# Nanobody design against a Hyphomicrobiales DUF2190 protein

The target was a DUF2190 family protein from Hyphomicrobiales, and the sequence used may represent a single domain of it.

Target sequence: MRNFIQPGKVITAVAPSGGVVSGGFYKIGAFFGIATTTKAVGENFELDISGGVYELPKTSAEGWAFGDTIYATSGGLMTTVSSGNTKVGTAAAIAANPSGSGLVKLNNNF

Starting nanobody (VHH, 113 residues): QVQLQESGGGLVQAGGSLRLSCAASGNISALFLMGWYRQAPGKEREFVAAIFRSGRTNYADSVKGRFTISRDNAKNTVYLQMNSLKPEDTAVYYCASLYQGYWGQGTQVTVSS

Backbone model:
């Protein structure tokens, strides 16, 4: 197949300021996902964009209901607030108010 | 909203050990992914080690096997145990909240030959 390049579950991106740590959540342009490697700023790294359910840090003073729409702030913090934030997935469990993290099913359907 | 305070730096002979501590206060969400970076004079800040709230760890290749990152979630404190220190480990070591971009003031580690 001449036009097939790769399955598209993992892409190569350039590590942003501060680098990336394997297992961390990152937004690179319109892509978002979980780094599979640890790399310094400017190095190529692998970003898993296939989705999945992850424990991710959240805005502390928010409670989540199962199925709430979840957004990411520019700093990578999960929130139910849509304004100024990127839609990234859905709450896969209840989260207490307050709480430091929650379960998010990341959306892989750009 | 997060204060990070490093301690434990100092002067040590090559081959020696130091244990750095980072006490964190403030927003608990900022503690989800904590790490240590270091910066030698005239160089860019480089990654040393990171630890998730779950206890999962990552290390730079240059320190793997010599340094151990750990955390005490009850005390909101992250530690860096540095063994078999080399002169090239000399740097200011910074504690960081990696998702939120908070940094401590740094603690100097000097390894003499």
């Amino acid at each position: 197949m001449r036009n097939f390049i790769q399955p598209g579950k993992v892409i190569t991106a350039v590590a942003p300021s501060g680098g990336v740590v394997s297992g961390g959540f990152y937004k690179i342009g319109a892509f978002f996902g979980i780094a599979t490697t640890t790399k310094a700023v400017g190095e190529n790294f692998e970003l898993d964009i296939s989705g999945g359910v992850y424990e991710l840090p959240k805005t502390s003073a928010e409670g989540w209901a199962f199925g709430d729409t979840i957004y990411a702030t520019s700093g990578g913090l999960m929130t139910t607030v849509s304004s100024g934030n990127t839609k990234v997935g859905t709450a896969a469990a209840i989260a207490a108010n307050p709480s430091g993290s929650g379960l998010v099913k990341l959306n892989n359907n750009f | 909203q997060v204060q990070l305070q490093e301690s434990g730096g100092g002067l040590v002979q090559a081959g020696g050990s130091l244990r750095l501590s980072c006490a964190a206060s403030g927003n608990i969400s900022a503690l989800f992914l904590m790490g240590w970076y270091r910066q030698a004079p005239g160089k860019e800040r480089e990654f040393v080690a990171a630890i998730f709230r779950s206890g999962r760890t990552n290390y730079a290749d240059s320190v793997k096997g010599r340094f151990t990152i750990s955390r005490d979630n009850a005390k909101n404190t992250v530690y860096l145990q540095m063994n078999s220190l080399k002169p090239e480990d000399t740097a200011v070591y910074y504690c960081a909240s990696l998702y939120q971009g908070y940094w401590g003031q740094g603690t100097q580690v000097t390894v003499s030959s």

The site on the target combined a glycine-rich stretch from Gly18 to Tyr26, a strand carrying Glu55, Leu56 and Pro57, and segments around Gly76 and Gly100. The starting binder reached it through all three CDR loops and the framework residues Tyr37 and Phe47. Numbering is sequential along each chain and follows no antibody scheme.

All structures and outcomes here were predicted computationally, and none was tested in the laboratory. Each design was made from the running best, initially the starting nanobody, and compared with it.

## 1. Leu33 to Ile

Binder Leu33 in CDR1, which rested against target Val21, was changed to Ile. The design underperformed the starting nanobody in silico, and Leu33 stayed. No reliable pose emerged, so it is only an inference that branching nearer the backbone fitted poorly beside the valine.

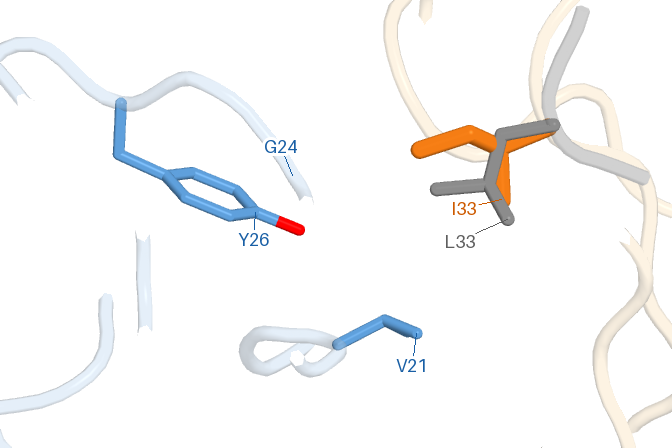
Leu33 to Ile, with the old side chain in gray, the new one in orange, and target Val21, Gly24 and Tyr26 in blue. Dashes in these pictures mark polar contacts in a single prediction; a bond that most other predictions lack is treated as absent in the text.

## 2. Arg56 to Ala and Tyr99 to Phe

In CDR2, Arg56 had hydrogen-bonded to the backbone of target Ser22 and became Ala. In CDR3, Tyr99 became Phe, having lain against target Gly24, Phe25 and Pro57 with a hydrogen bond to the Phe25 backbone.

The pair was predicted to be harmful and was dropped. The binder could not be placed with confidence. Both substitutions removed hydrogen-bonding groups, but their effects could not be separated here.

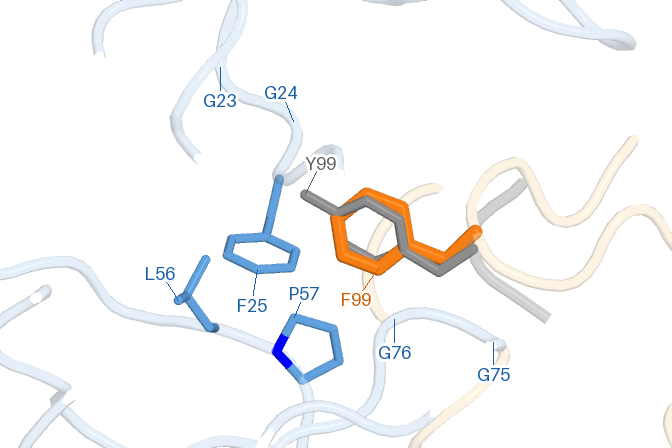
Tyr99 to Phe, shown with target Gly24, Phe25, Pro57 and Gly76.

## 3. Ser29 to Gly and Phe32 to His

This design changed Ser29 to Gly and Phe32 to His in CDR1. The serine had hydrogen-bonded to the backbone of target Lys58 and Gly100, while the phenylalanine covered target Glu55, Leu56, Pro57 and Ser101.

It underperformed in silico, gave no dependable pose and was set aside. Glycine may have loosened the loop, or the smaller, more polar histidine may have covered the strand less well.

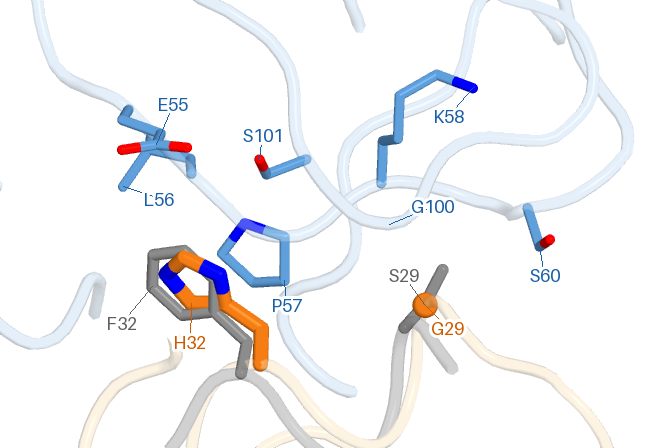
Ser29 to Gly and Phe32 to His, near target Glu55, Pro57, Lys58 and Gly100.

## 4. Ser54 to Arg

Ser54 in CDR2, which had no consistent contact with the target, was replaced by Arg. The substitution was predicted to be helpful, and this design became the running best. Arg54 lay against target Glu55 and formed a salt bridge with it. Its long, positive side chain probably reached an acidic group too distant for serine.

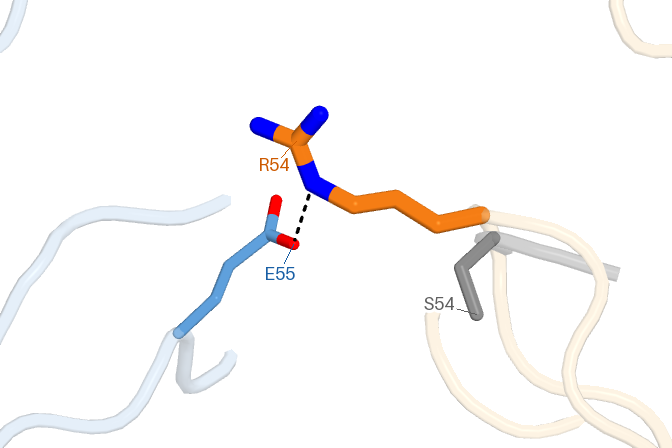
Ser54 to Arg, shown with target Glu55.

## 5. Arg53 to His and Gly101 to Lys

Arg53 in CDR2, which had a salt bridge to target Glu55 and a hydrogen bond to target Ser101, became His. Gly101 in CDR3, without a regular target partner, became Lys.

The design outperformed the running best in silico by a wide margin, and both substitutions were carried forward. His53 sat against target Glu55 and hydrogen-bonded to it, while Lys101 bonded to the backbone of target Ser17. Binder Phe52 lost its contact with target Ser22. Histidine may have relieved charge crowding beside binder Arg54, and lysine may have added an anchor, but neither could be credited alone.

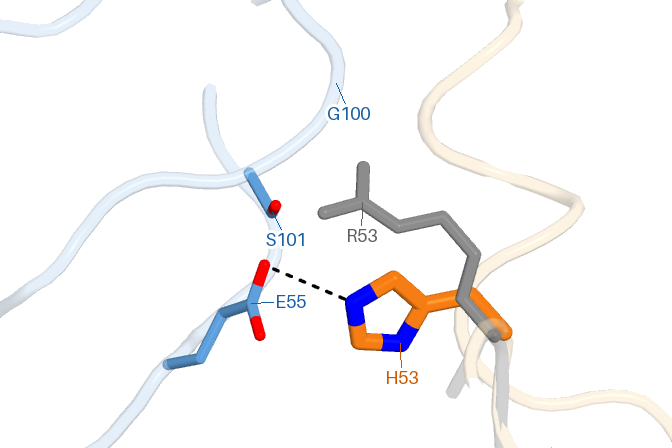
Arg53 to His, with target Glu55, Gly100 and Ser101.

## 6. Ile28 to Tyr and Phe52 to Lys

Ile28 in CDR1, then touching target Ser60, Ser99 and Gly100, was changed to Tyr. Phe52 in CDR2, lying on target Val21 and Gly23, was changed to Lys.

Together they were predicted to be very harmful, and neither was kept. There was no trustworthy pose to interpret. A charged lysine would plausibly suit the valine and glycine surface poorly, although the tyrosine could also have contributed.

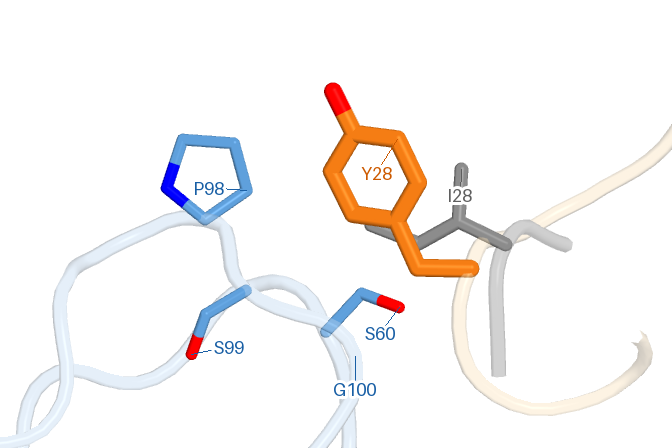
Ile28 to Tyr, beside target Ser60, Pro98, Ser99 and Gly100.

## 7. Phe32 to Trp and Leu33 to Trp

Tryptophan replaced two CDR1 neighbours: Phe32, which covered target Glu55, Leu56, Pro57 and Ser101, and Leu33, which met target Val21. In silico, the design underperformed badly and was discarded.

Both tryptophans kept their predecessors' partners, but contacts shifted elsewhere. Binder Ala50 and His53 stopped packing against target Val21 and Glu55, respectively, and binder Tyr99 lost its hydrogen bond. Binder Leu98 gained target Pro57 and Leu77, and binder Gln100 bonded to the backbone of target Gly18. The extra bulk may have forced a less favorable seating.

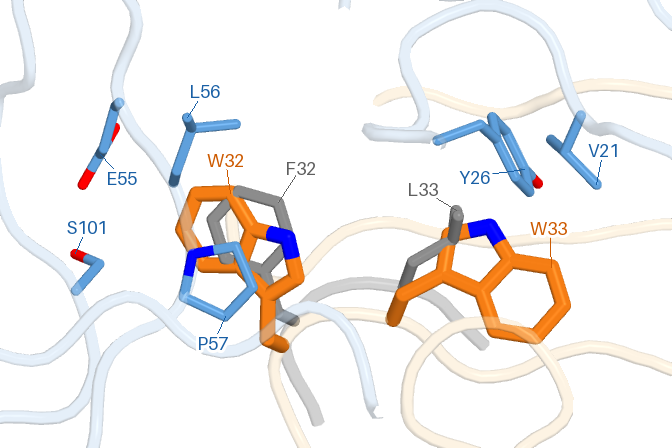
Phe32 to Trp and Leu33 to Trp, with target Val21, Tyr26, Glu55 and Pro57.

## 8. Ile28 to Thr and Ser29 to Asp

In CDR1, Ile28 became Thr and Ser29 became Asp. The isoleucine had touched target Ser60, Ser99 and Gly100, and the serine had bonded to the backbone of target Lys58 and Gly100. The combination was predicted to be harmful, leaving the running best unchanged.

Thr28 made no lasting contact, while Asp29 met target Ser60 and Leu77 and bonded to the Ser60 backbone. In CDR3, Leu98 and Gln100 gained contacts and Tyr99 lost its hydrogen bond. Aspartate cannot ordinarily donate a hydrogen bond as serine does, which may have repositioned the loop.

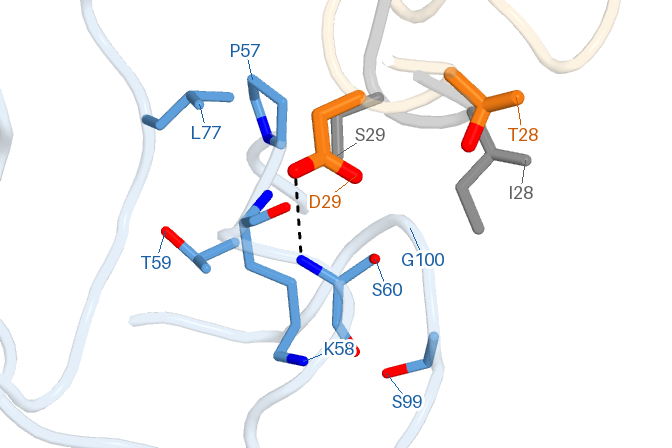
Ile28 to Thr and Ser29 to Asp, near target Lys58, Ser60, Leu77 and Gly100.

## 9. His53 to Arg and Lys101 to Asp

Binder His53, which touched and hydrogen-bonded to target Glu55, was returned to Arg. Binder Lys101, bonded to the backbone of target Ser17, became Asp.

This design underperformed in silico and was not retained. Arg53 recovered its salt bridge to target Glu55 and its bond to target Ser101, whereas Asp101 found no stable partner. A restored salt bridge was evidently not enough, though the cost could have come from either position.

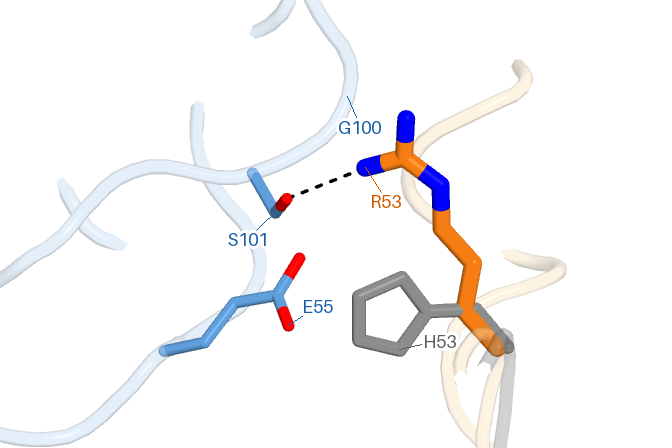
His53 to Arg, with target Glu55, Gly100 and Ser101.

## 10. Tyr99 to Phe

Binder Tyr99 was changed to Phe on its own. Its ring had contacted target Gly24, Phe25 and Pro57, and it had hydrogen-bonded to the Phe25 backbone. The substitution was predicted to be harmless but brought no gain, so Tyr stayed.

Phe99 kept the ring contacts and added target Tyr26 and Gly76, with some repacking elsewhere. The hydrogen bond therefore seemed dispensable, or replaceable by packing. This cast suspicion on Arg56 to Ala in design 2, although that design had a different parent.

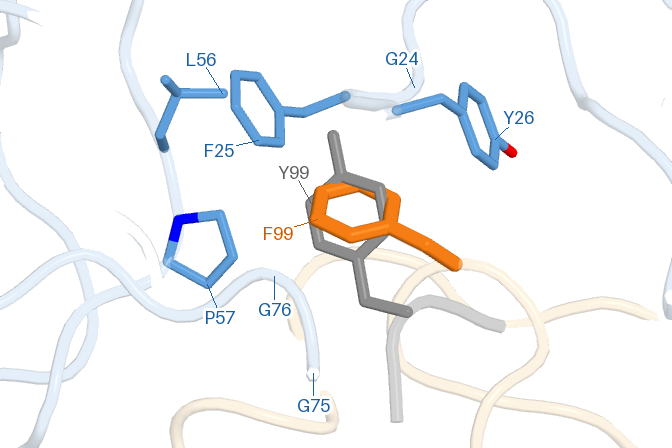
Tyr99 to Phe, among target Gly24, Phe25, Tyr26, Pro57 and Gly76.

## 11. Arg54 to Lys and Lys101 to His

Lys replaced binder Arg54, which lay against target Glu55 in a salt bridge, and His replaced binder Lys101, which bonded to the backbone of target Ser17. The two substitutions were predicted to be harmful and went no further.

Lys54 preserved the salt bridge without the packing, and His101 touched target Gly75 instead of Ser17. Arginine's broad guanidinium group may offer more than charge alone, but the change in CDR3 could equally explain the result.

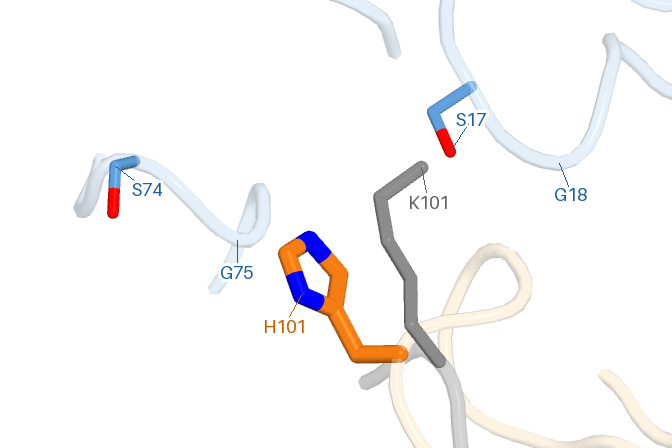
Lys101 to His, shown with target Ser17, Gly18, Ser74 and Gly75.

## 12. Ser29 to Phe and Phe52 to Trp

Binder Ser29, hydrogen-bonded to the backbone of target Lys58 and Gly100, became Phe. Binder Phe52, resting on target Val21 and Gly23, became Trp. The result underperformed in silico, and the running best stood.

Phe29 spread over target Ser60, Pro98, Ser99 and Gly100 without hydrogen bonds, while binder Ile28 lost its hold on the last two. Trp52 lay on target Gly23 and Gly24, away from Val21. Larger rings apparently did not compensate for the interactions they displaced.

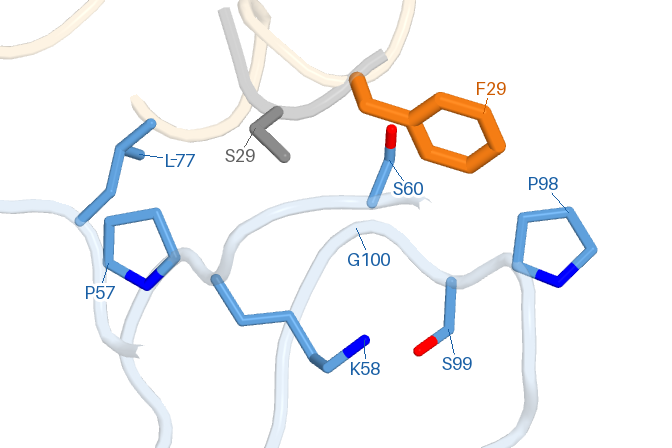
Ser29 to Phe, near target Lys58, Ser60, Pro98, Ser99 and Gly100.

## 13. Phe32 to Arg and Tyr99 to Trp

The binder substitutions were Phe32 to Arg and Tyr99 to Trp. Both old rings had met target Pro57, the first also touching Glu55, Leu56 and Ser101, and the second Gly24 and Phe25.

Predicted to be strongly harmful, the pair was rejected. No convincing pose was obtained. Arginine may have been a poor cover for a partly nonpolar patch despite the nearby glutamate, but this design did not isolate it.

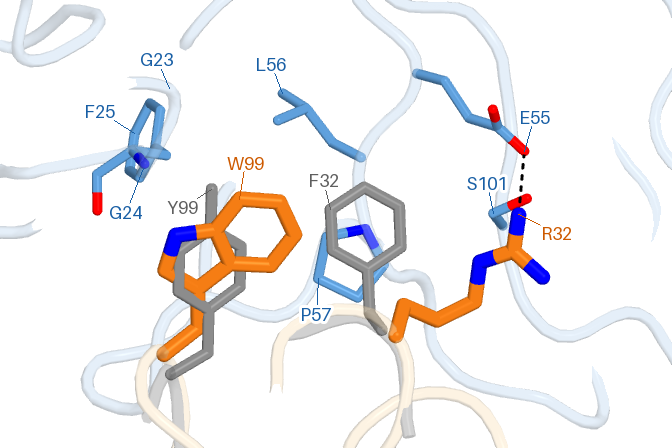
Phe32 to Arg and Tyr99 to Trp, with target Gly24, Phe25, Glu55 and Pro57.

## 14. Ile28 to Tyr

Binder Ile28, in contact with target Ser60, Ser99 and Gly100, was changed to Tyr alone. The design underperformed in silico and was dropped. Tyr28 exchanged target Ser60 for Pro98 and kept the other partners, so the contacts did not clearly explain the loss. The milder outcome than in design 6 suggested that Phe52 to Lys had added harm there.

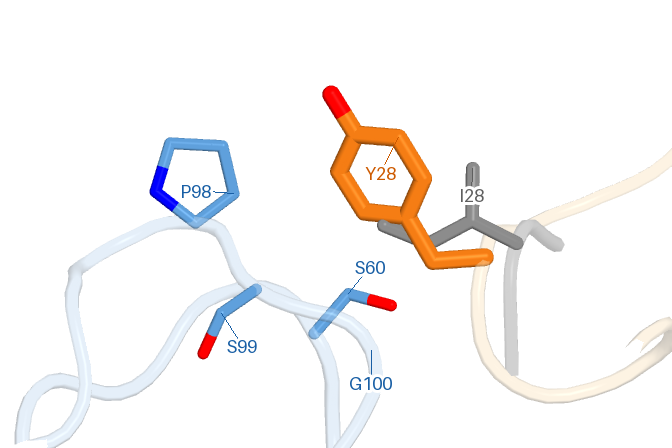
Ile28 to Tyr, shown with target Ser60, Pro98, Ser99 and Gly100.

## 15. Ser29 to Thr and Arg56 to Lys

Binder Ser29, with its bonds to the backbone of target Lys58 and Gly100, became Thr. Binder Arg56, by then only grazing target Ser22 and Gly23, became Lys. These substitutions were predicted to be harmful as a pair and were not adopted.

Thr29 touched target Gly100 but made neither hydrogen bond, and Lys56 merely brushed target Gly23. Threonine's extra methyl may have turned its hydroxyl away from the target backbone, though an effect of the lysine could not be excluded.

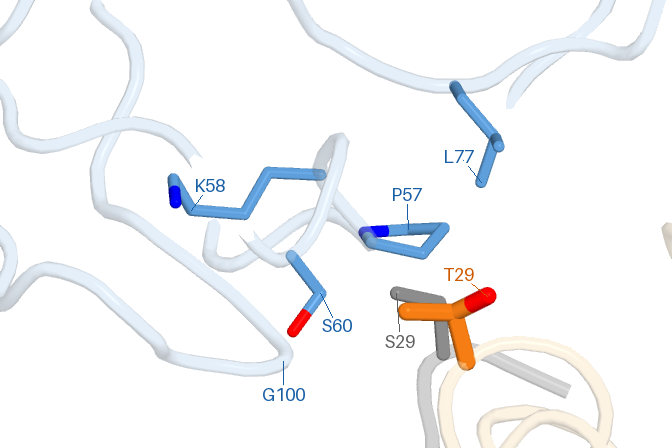
Ser29 to Thr, beside target Pro57, Lys58, Ser60 and Gly100.

## 16. Ile28 to Leu and Tyr99 to Trp

Binder Ile28, touching target Ser60, Ser99 and Gly100, became Leu. Binder Tyr99, lying on target Gly24, Phe25 and Pro57 and bonded to the Phe25 backbone, became Trp. This design outperformed the running best in silico and replaced it.

Leu28 had no persistent contact. Trp99 kept the ring contacts, added target Tyr26, Leu56 and Gly76, and hydrogen-bonded to the Gly76 backbone instead. Binder Leu98 gained target Pro57 and Leu77, and binder Phe47 took over from Ala50 against target Val21. The larger indole plausibly filled this surface better, although it was never tested alone. Its acceptance here pointed to Arg32 as the likelier problem in design 13.

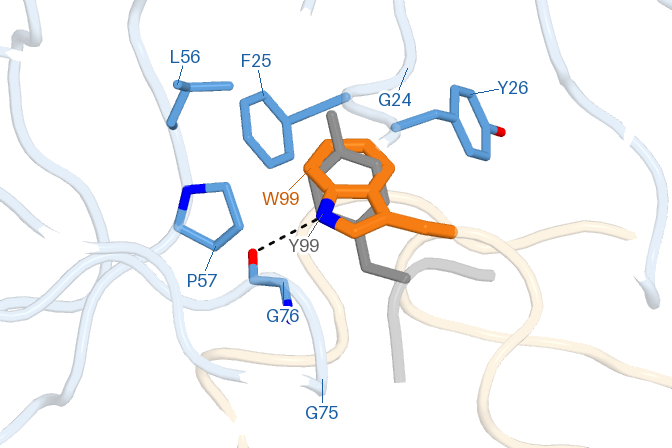
Tyr99 to Trp, among target Gly24, Phe25, Tyr26, Leu56, Pro57 and Gly76.

## The overall best and what the target favors

Design 16 was the overall best and far outperformed the start in silico. It carried Ile28 to Leu, Arg53 to His, Ser54 to Arg, Tyr99 to Trp and Gly101 to Lys, and its interface was predicted with confidence.

Final sequence: QVQLQESGGGLVQAGGSLRLSCAASGNLSALFLMGWYRQAPGKEREFVAAIFHRGRTNYADSVKGRFTISRDNAKNTVYLQMNSLKPEDTAVYYCASLWQKYWGQGTQVTVSS

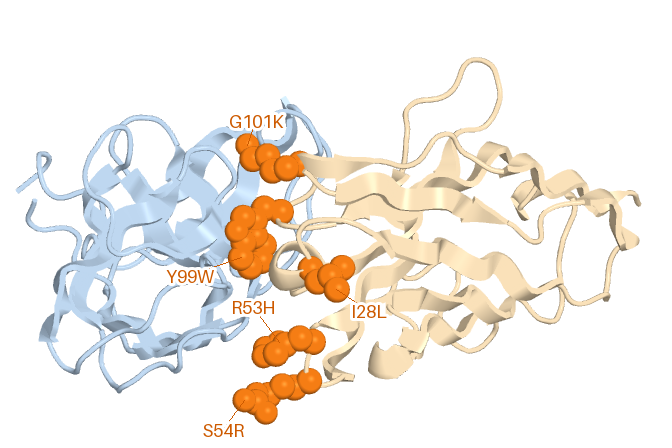
The whole final complex, with the target in pale blue, the binder in pale orange and side chains that differ from the start as orange spheres.

The predictions favored aromatic cover around target Pro57, supplied by binder Phe32 and Trp99 with support from Leu98. At target Glu55 they favored binder His53 beside Arg54, the arginine being the only gain shown in isolation. Binder Leu33, Phe47 and Phe52 provided nonpolar cover for target Val21 and Gly23, and the small hydroxyl of binder Ser29 suited the backbone of target Lys58. Designs with binder Lys101 were also preferred, but its partner shifted from target Ser17 to Gly75, leaving its role uncertain.

On the binder, the predictions argued directly against Ile at position 33 and Tyr at 28. Less directly, through paired substitutions, they argued against replacing Ser29, putting charge at 32 or 52, trimming Arg56 to Ala, or enlarging both 32 and 33 to Trp.